Client: The target is a Rieske domain-containing protein from Marinilabiliaceae.

Target sequence: MKRFVHPFAFILIIFALESCGDAVRDEFPKSRFIGYFNLNYPEYSKSVFTATRDMDGRRVGVNGLVIYNAGATYYAFDLMCPYEKEISCSVTVDIEEDPSIAECECCGSKFLIASPNGELIEGPARQSLHSYQTGVTQDNILVVSSN

Starting binder: SMAMIQQLMSMLKEAQQAPPKEFRQKLIDLIAAVFDGMKEVKRAGDEEMREILQEIAQLLIEILLKKPKEEEQQKILQQAKEKIEELMRVHLKQ

Co-folded model of the target and the binder:
Amino acid sequence: MKRFVHPFAFILIIFALESCGDAVRDEFPKSRFIGYFNLNYPEYSKSVFTATRDMDGRRVGVNGLVIYNAGATYYAFDLMCPYEKEISCSVTVDIEEDPSIAECECCGSKFLIASPNGELIEGPARQSLHSYQTGVTQDNILVVSSN
Amino acid sequence: SMAMIQQLMSMLKEAQQAPPKEFRQKLIDLIAAVFDGMKEVKRAGDEEMREILQEIAQLLIEILLKKPKEEEQQKILQQAKEKIEELMRVHLKQ
């Protein structure tokens, strides 16, 4: 009975990437927040923007947020790379090249932020970006929450 | 499911016929739909269909990232179409 991998480095170890590892060990650092962004402000009316604080200066996310305007709704993700999981490793968006893609400045993983789940599209990561809930009020305030 | 496969085929055909200014958004929508399909088949435990969907995603992502010339873009889209047809055949055998 073998509960752990031995030096055989068998194909079963590769399967652990799919079934056991990330699902059990996906411990994204916790940040409890509710952030507010007035979408009438120029800084928040772009197709994509990043922020470490909301309109009132409250901290949002672990490393901050990238927020994508999908038209009918907004997608919000933590800036923290889900592979590196370091305060020093955030994703960035090159709006001139492609506003739909976020890239980790440390490992180079690329994520589709124009999708609601922020899926990995290239690179060493195995996880999607960490997503947050969003809603828009009647007063055109984007609300992003950890719950 | 057959509905998911038919949706992917319809969306691919729309992207193939899209004018250049609409193509990128239709491509992104299609990629998102492929990812949703992969989650659906993963819950069902259908590894064969998940692998084909992953191949489709890789072909479409190549277009998104590499921005190939229109001729090569259409060749890759045709390969993705053939993979969707393979997905349908695998589904019908189940």
């Amino acid at each position: 009975m073998k509960r752990f991998v031995h030096p055989f480095a068998f194909i079963l170890i590769i399967f652990a990437l799919e079934s056991c590892g990330d699902a059990v060990r996906d411990e994204f650092p916790k940040s409890r927040f509710i952030g507010y962004f007035n979408l009438n402000y120029p800084e928040y009316s772009k197709s994509v923007f990043t922020a470490t604080r909301d309109m009132d200066g409250r901290r949002v996310g672990v490393n901050g947020l990238v927020i994508y305007n999908a038209g009918a709704t907004y997608y919000a993700f933590d800036l923290m790379c889900p592979y590196e999981k370091e305060i020093s490793c955030s994703v960035t968006v090159d709006i001139e090249e492609d506003p739909s893609i976020a890239e980790c400045e440390c490992c180079g993983s690329k994520f589709l932020i124009a999708s609601p789940n922020g899926e990995l599209i290239e690179g060493p990561a195995r996880q999607s970006l960490h997503s947050y809930q969003t809603g828009v009020t009647q007063d055109n305030i984007l609300v992003v929450s950890s719950n | 499911s057959m509905a998911m496969i038919q949706q992917l085929m319809s969306m691919l055909k729309e992207a193939q016929q899209a004018p250049p200014k609409e193509f990128r958004q239709k491509l992104i929508d299609l990629i998102a739909a492929v990812f949703d399909g992969m989650k659906e088949v993963k819950r069902a435990g259908d590894e064969e269909m998940r692998e084909i969907l992953q191949e489709i995603a890789q072909l479409l992502i190549e277009i998104l990232l590499k921005k190939p010339k229109e001729e090569e873009q259409q060749k890759i889209l045709q390969q993705a179409k053939e993979k969707i047809e393979e997905l349908m055949r695998v589904h019908l055998k189940q």

Consultant: Every structure and every effect on binding here comes from computation, not experiment.

Client: Which way does binding move with the binder swap I31Y?

Consultant: Sharply downward, by prediction. In the parent sequence, I31 on helix 2 rests against the target's L112, whereas the mutant has no reliable bound arrangement. The tyrosine ring may be too bulky there.

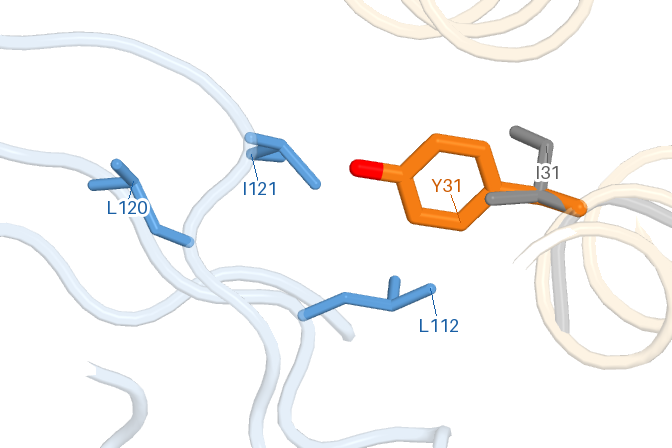
I31Y overlaid on the parent pose, with the old side chain gray, the new one orange, and target L112, L120 and I121 blue. In every panel, a dashed line is a polar contact in that particular model; the discussion ignores those that don't recur across predictions.

Client: How does E71K look for binding?

Consultant: Unremarkable, with predicted binding about unchanged. Neither side chain at this helix 4 position keeps contact with the target, which probably explains why reversing the charge matters so little. The parent sequence keeps E71.

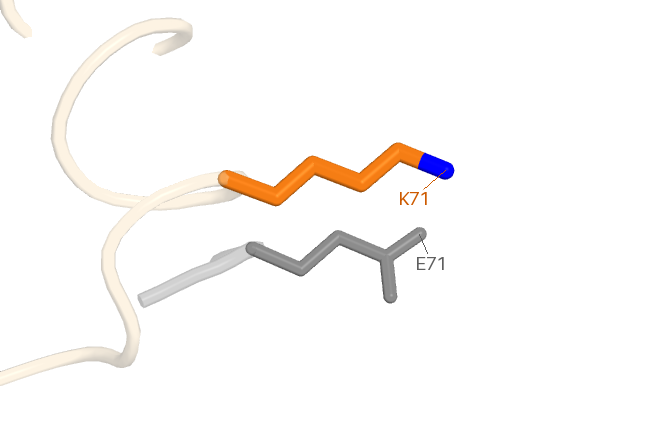
E71K, with no target residue near enough to draw.

Client: Is K39R/L64K likely to gain or lose affinity?

Consultant: It is expected to lose a great deal. K39 on helix 2 only grazes target N117, while L64 on helix 3 sits against target I101. The mutant cannot be placed with confidence. Burying a charge at 64 could be costly, but the swaps aren't separated here.

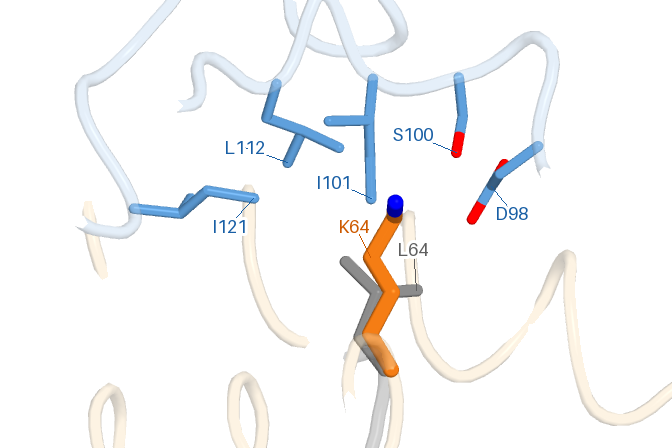
L64K overlaid on the parent pose, near target D98, I101 and L112.

Client: Is I28E/F35Q an upgrade?

Consultant: No, a large predicted downgrade. On helix 2, I28 meets target A114, and F35 lies across target E119 and I121. With both binder positions polar, no convincing complex emerges, plausibly because hydrophobic contact is lost. Either swap could be responsible.

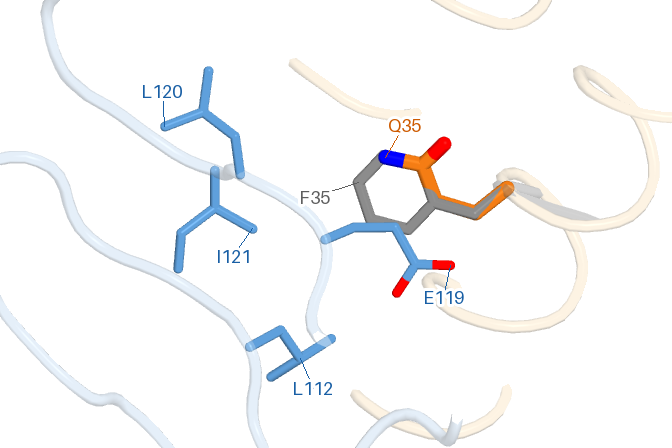
F35Q overlaid on the parent pose, near target L112, E119 and I121.

Client: Does I31Y/K42R leave binding intact?

Consultant: No, it severely impairs predicted binding, leaving the binder's placement uncertain. I31Y again replaces the isoleucine touching target L112, and is damaging enough alone. K42 on helix 2 has no lasting contact, and we learn little about arginine there.

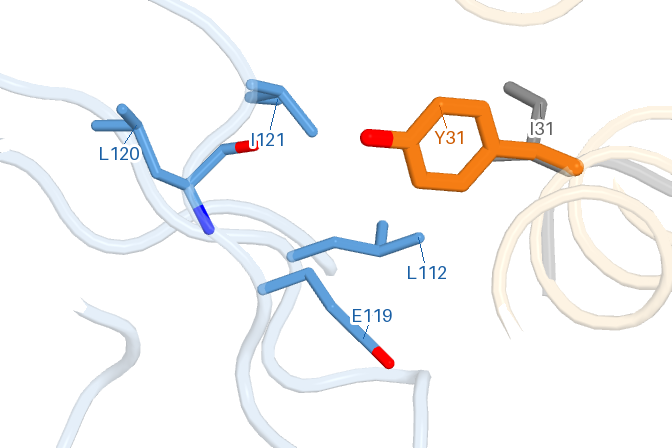
I31Y overlaid on the parent pose, beside target L112, E119 and I121.

Client: In which direction does I28T/L64F take binding?

Consultant: Downward: modelled binding deteriorates greatly, with no dependable pose. Threonine offers target A114 less hydrophobic surface than isoleucine, and phenylalanine may crowd target I101 where leucine fits. Which matters more is unclear.

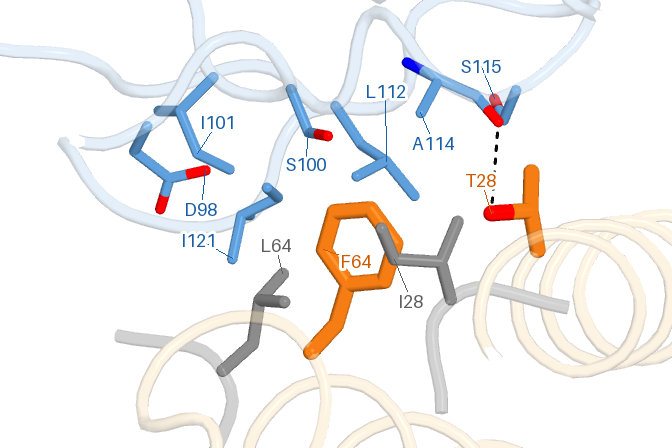
I28T/L64F, with target I101, L112 and A114.

Client: How does E47D/K67A look?

Consultant: Very poor; predicted binding drops steeply and the pose is unresolved. E47 on helix 3 makes no regular target contact, but the binder's loop residue K67 hydrogen-bonds to the backbone of target E97. Alanine's side chain cannot, making K67A the likelier, though unproven, cause.

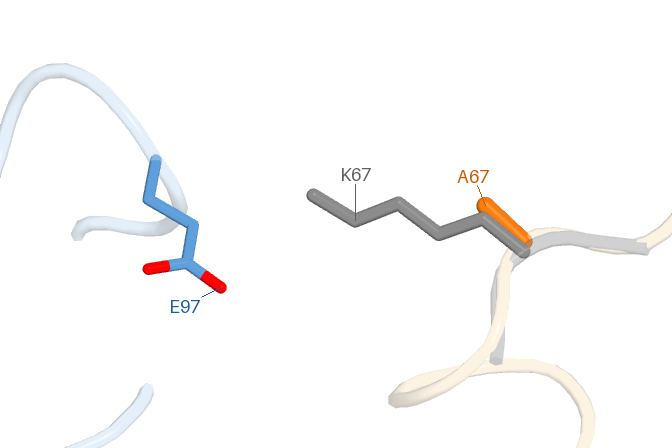
K67A overlaid on the parent pose, near target E97.

Client: Should K39R/R50F gain or lose affinity?

Consultant: It is predicted to gain a lot, and becomes the parent sequence. Where K39 merely brushes target N117, R39 forms a salt bridge with target E119, perhaps helped by arginine's longer reach. Position 50 on helix 3 holds no lasting target contact before or after. That points toward R39, though F50 could contribute indirectly.

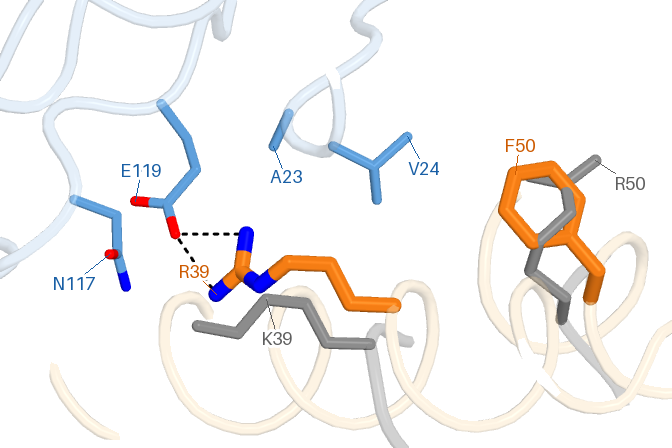
K39R/R50F, with target A23, V24, N117 and E119.

Client: Is K42H/I61Q an upgrade on that?

Consultant: No, a major computed downgrade, without a trustworthy pose. Binder K42 scarcely reaches target D22, whereas I61 on helix 3 presses against target I121. Polar glutamine at that hydrophobic contact is my main suspect, though histidine isn't cleared.

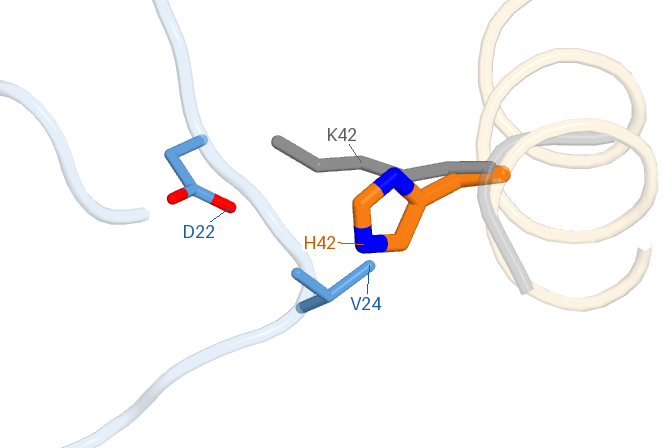
K42H overlaid on the parent pose, near target D22 and V24.

Client: Does R24I/F35L leave binding intact?

Consultant: No, it badly impairs modelled binding. R24 on helix 2 makes a salt bridge with target D98 and a hydrogen bond to target S100; isoleucine loses both. The smaller L35 keeps target E119 but loses I121. The binder shifts, bringing its I28 against target S100 and pairing its K67 with target D98, apparently without making up the loss.

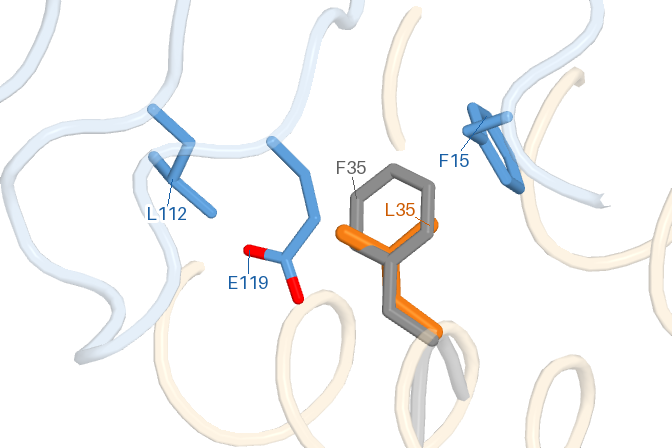
F35L with the parent overlaid on the new pose, near target F15, L112 and E119.

Client: Which way does L65F move binding?

Consultant: Far downward in the prediction. L65 on helix 3 nestles against target I121 and E122, while the mutant finds no credible placement. Phenylalanine is also hydrophobic, so size or shape is probably the trouble.

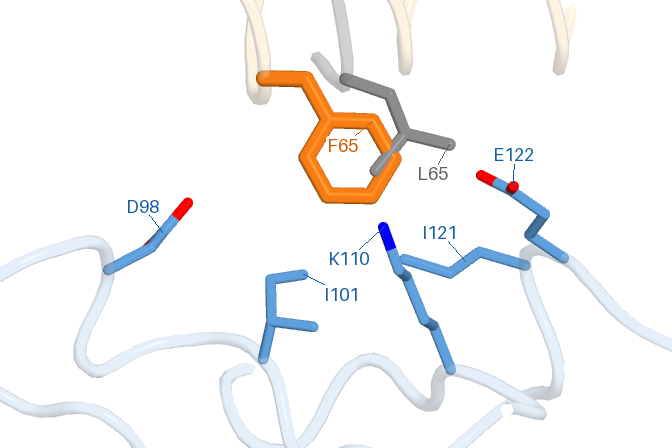
L65F, with target I101, K110, I121 and E122.

Client: How does F35N/L65Y look for binding?

Consultant: Very poor; computed binding falls heavily, and the pose is uncertain. Both original residues touch target I121. Asparagine removes the ring at 35, while tyrosine adds one at 65, where phenylalanine already fares badly. Either might suffice.

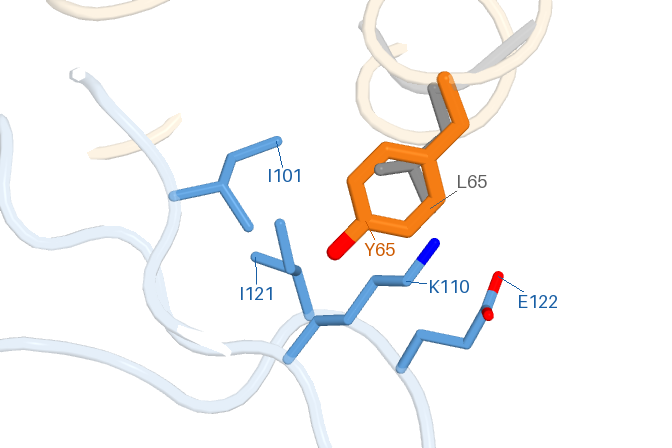
L65Y overlaid on the parent pose, near target K110, I121 and E122.

Client: Is R39E likely to gain or lose affinity?

Consultant: It is expected to lose affinity. The salt bridge with target E119 disappears, and glutamate, presumably repelled by the like charge, finds no stable partner. This single swap shows that position 39 matters in its own right.

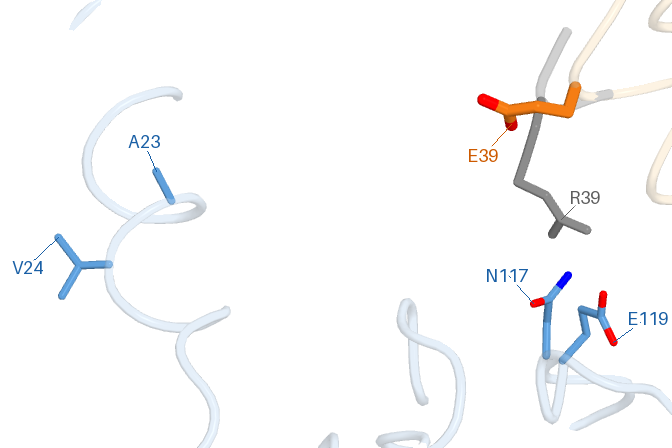
R39E, with target N117 and E119.

Client: Is A32I an upgrade?

Consultant: Yes, a predicted upgrade, and it joins the parent sequence. A32 on helix 2 hardly reaches target S115; isoleucine settles against it, probably filling spare room. The pose adjusts, adding packing between binder R39 and target E119 and restoring binder K67's hydrogen bond to the target's E97 backbone.

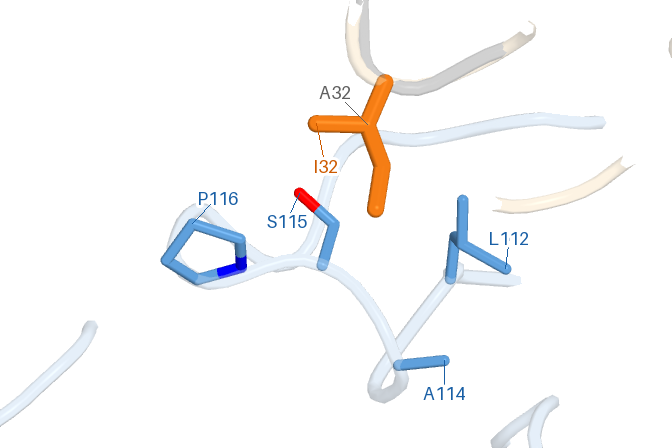
A32I with the parent overlaid on the new pose, near target A114, S115 and P116.

Client: Does R39Y/K42Y leave binding intact?

Consultant: No, it impairs predicted binding. R39 lies against target N117 and E119 and forms a salt bridge with the latter. In a shifted pose, Y39 hydrogen-bonds to both and still leans on E119, while Y42 gains contact with target F4. These additions seemingly cannot replace the charge pair.

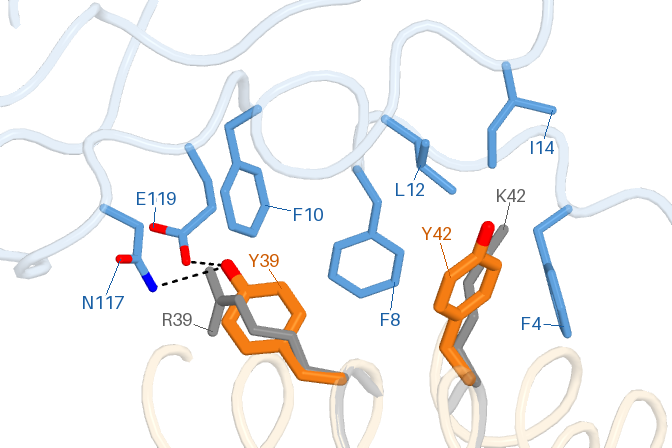
R39Y/K42Y with the parent overlaid on the new pose, near target F4, N117 and E119.

Client: What direction does binding take with R24Y/R39K?

Consultant: Steeply downward, as modelled. Y24 loses the salt bridge to target D98. K39 still pairs with target E119 but lacks arginine's packing. The binder moves, and its K67 trades the target's E97 backbone for a salt bridge with D98. Both mutants lacking R24 fare badly, suggesting it matters, though neither changes it alone.

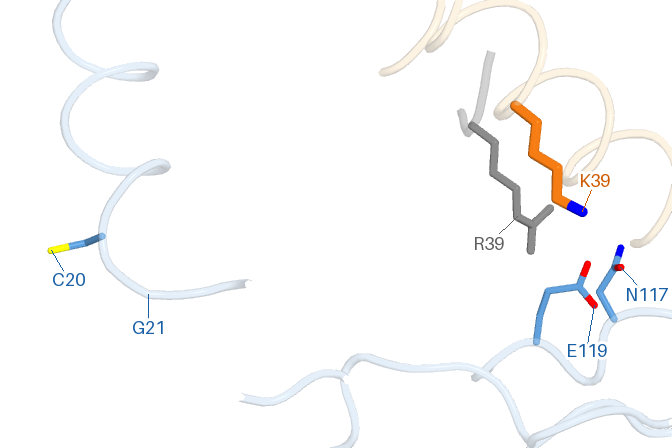
R39K, with target C20, G21, N117 and E119.

Client: How does I32Y look?

Consultant: Very poor; predicted binding deteriorates sharply. Tyrosine meets target P116 instead of S115, and the pose shifts. Binder I28 gains target L112 and binder K67 pairs with target D98, but R39 stops packing against target N117 and E119. The ring seems too large for the space isoleucine fills.

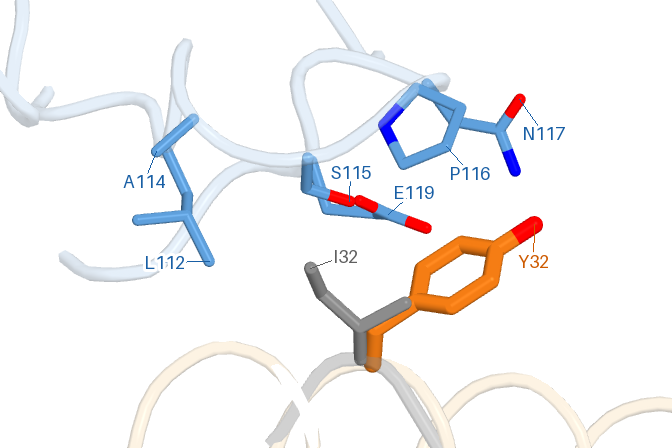
I32Y, with target S115, P116, N117 and E119.

Client: Which design comes out best overall?

Consultant: A32I/K39R/R50F, which has a confidently modelled interface and is predicted to bind far better than the start.

Its sequence: SMAMIQQLMSMLKEAQQAPPKEFRQKLIDLIIAVFDGMREVKRAGDEEMFEILQEIAQLLIEILLKKPKEEEQQKILQQAKEKIEELMRVHLKQ

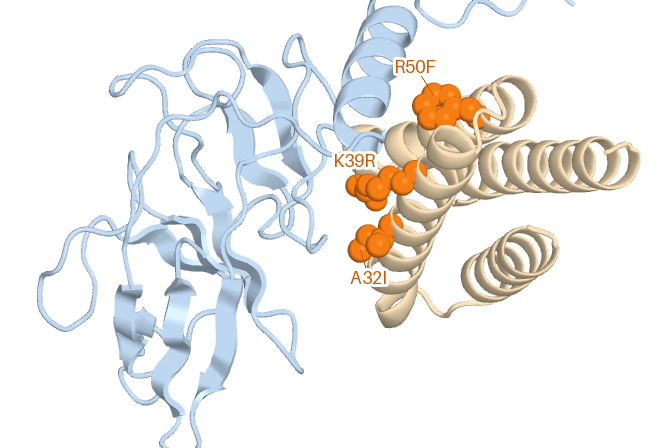
The final complex, with the target pale blue, the binder pale orange and the A32I/K39R/R50F side chains as orange spheres.

Client: What does this target want from a binder?

Consultant: The predictions favor closely fitted hydrophobic side chains on two helices. On binder helix 2, I28 meets target A114, I32 meets S115, and F35 covers E119 and I121. On helix 3, I61 and L65 share target I121 and L64 meets I101, while the polar Q58 rests against target I13.

They also favor positive side chains facing the target's acidic loops: arginine at 24 for D98, arginine at 39 for E119, and lysine at 67 for the E97 backbone.

They disfavor tyrosine at binder positions 31 and 32, phenylalanine at 65 and negative charge at 39. On the less direct evidence of paired swaps, they also argue against making the hydrophobic contacts polar or giving up R24 or K67.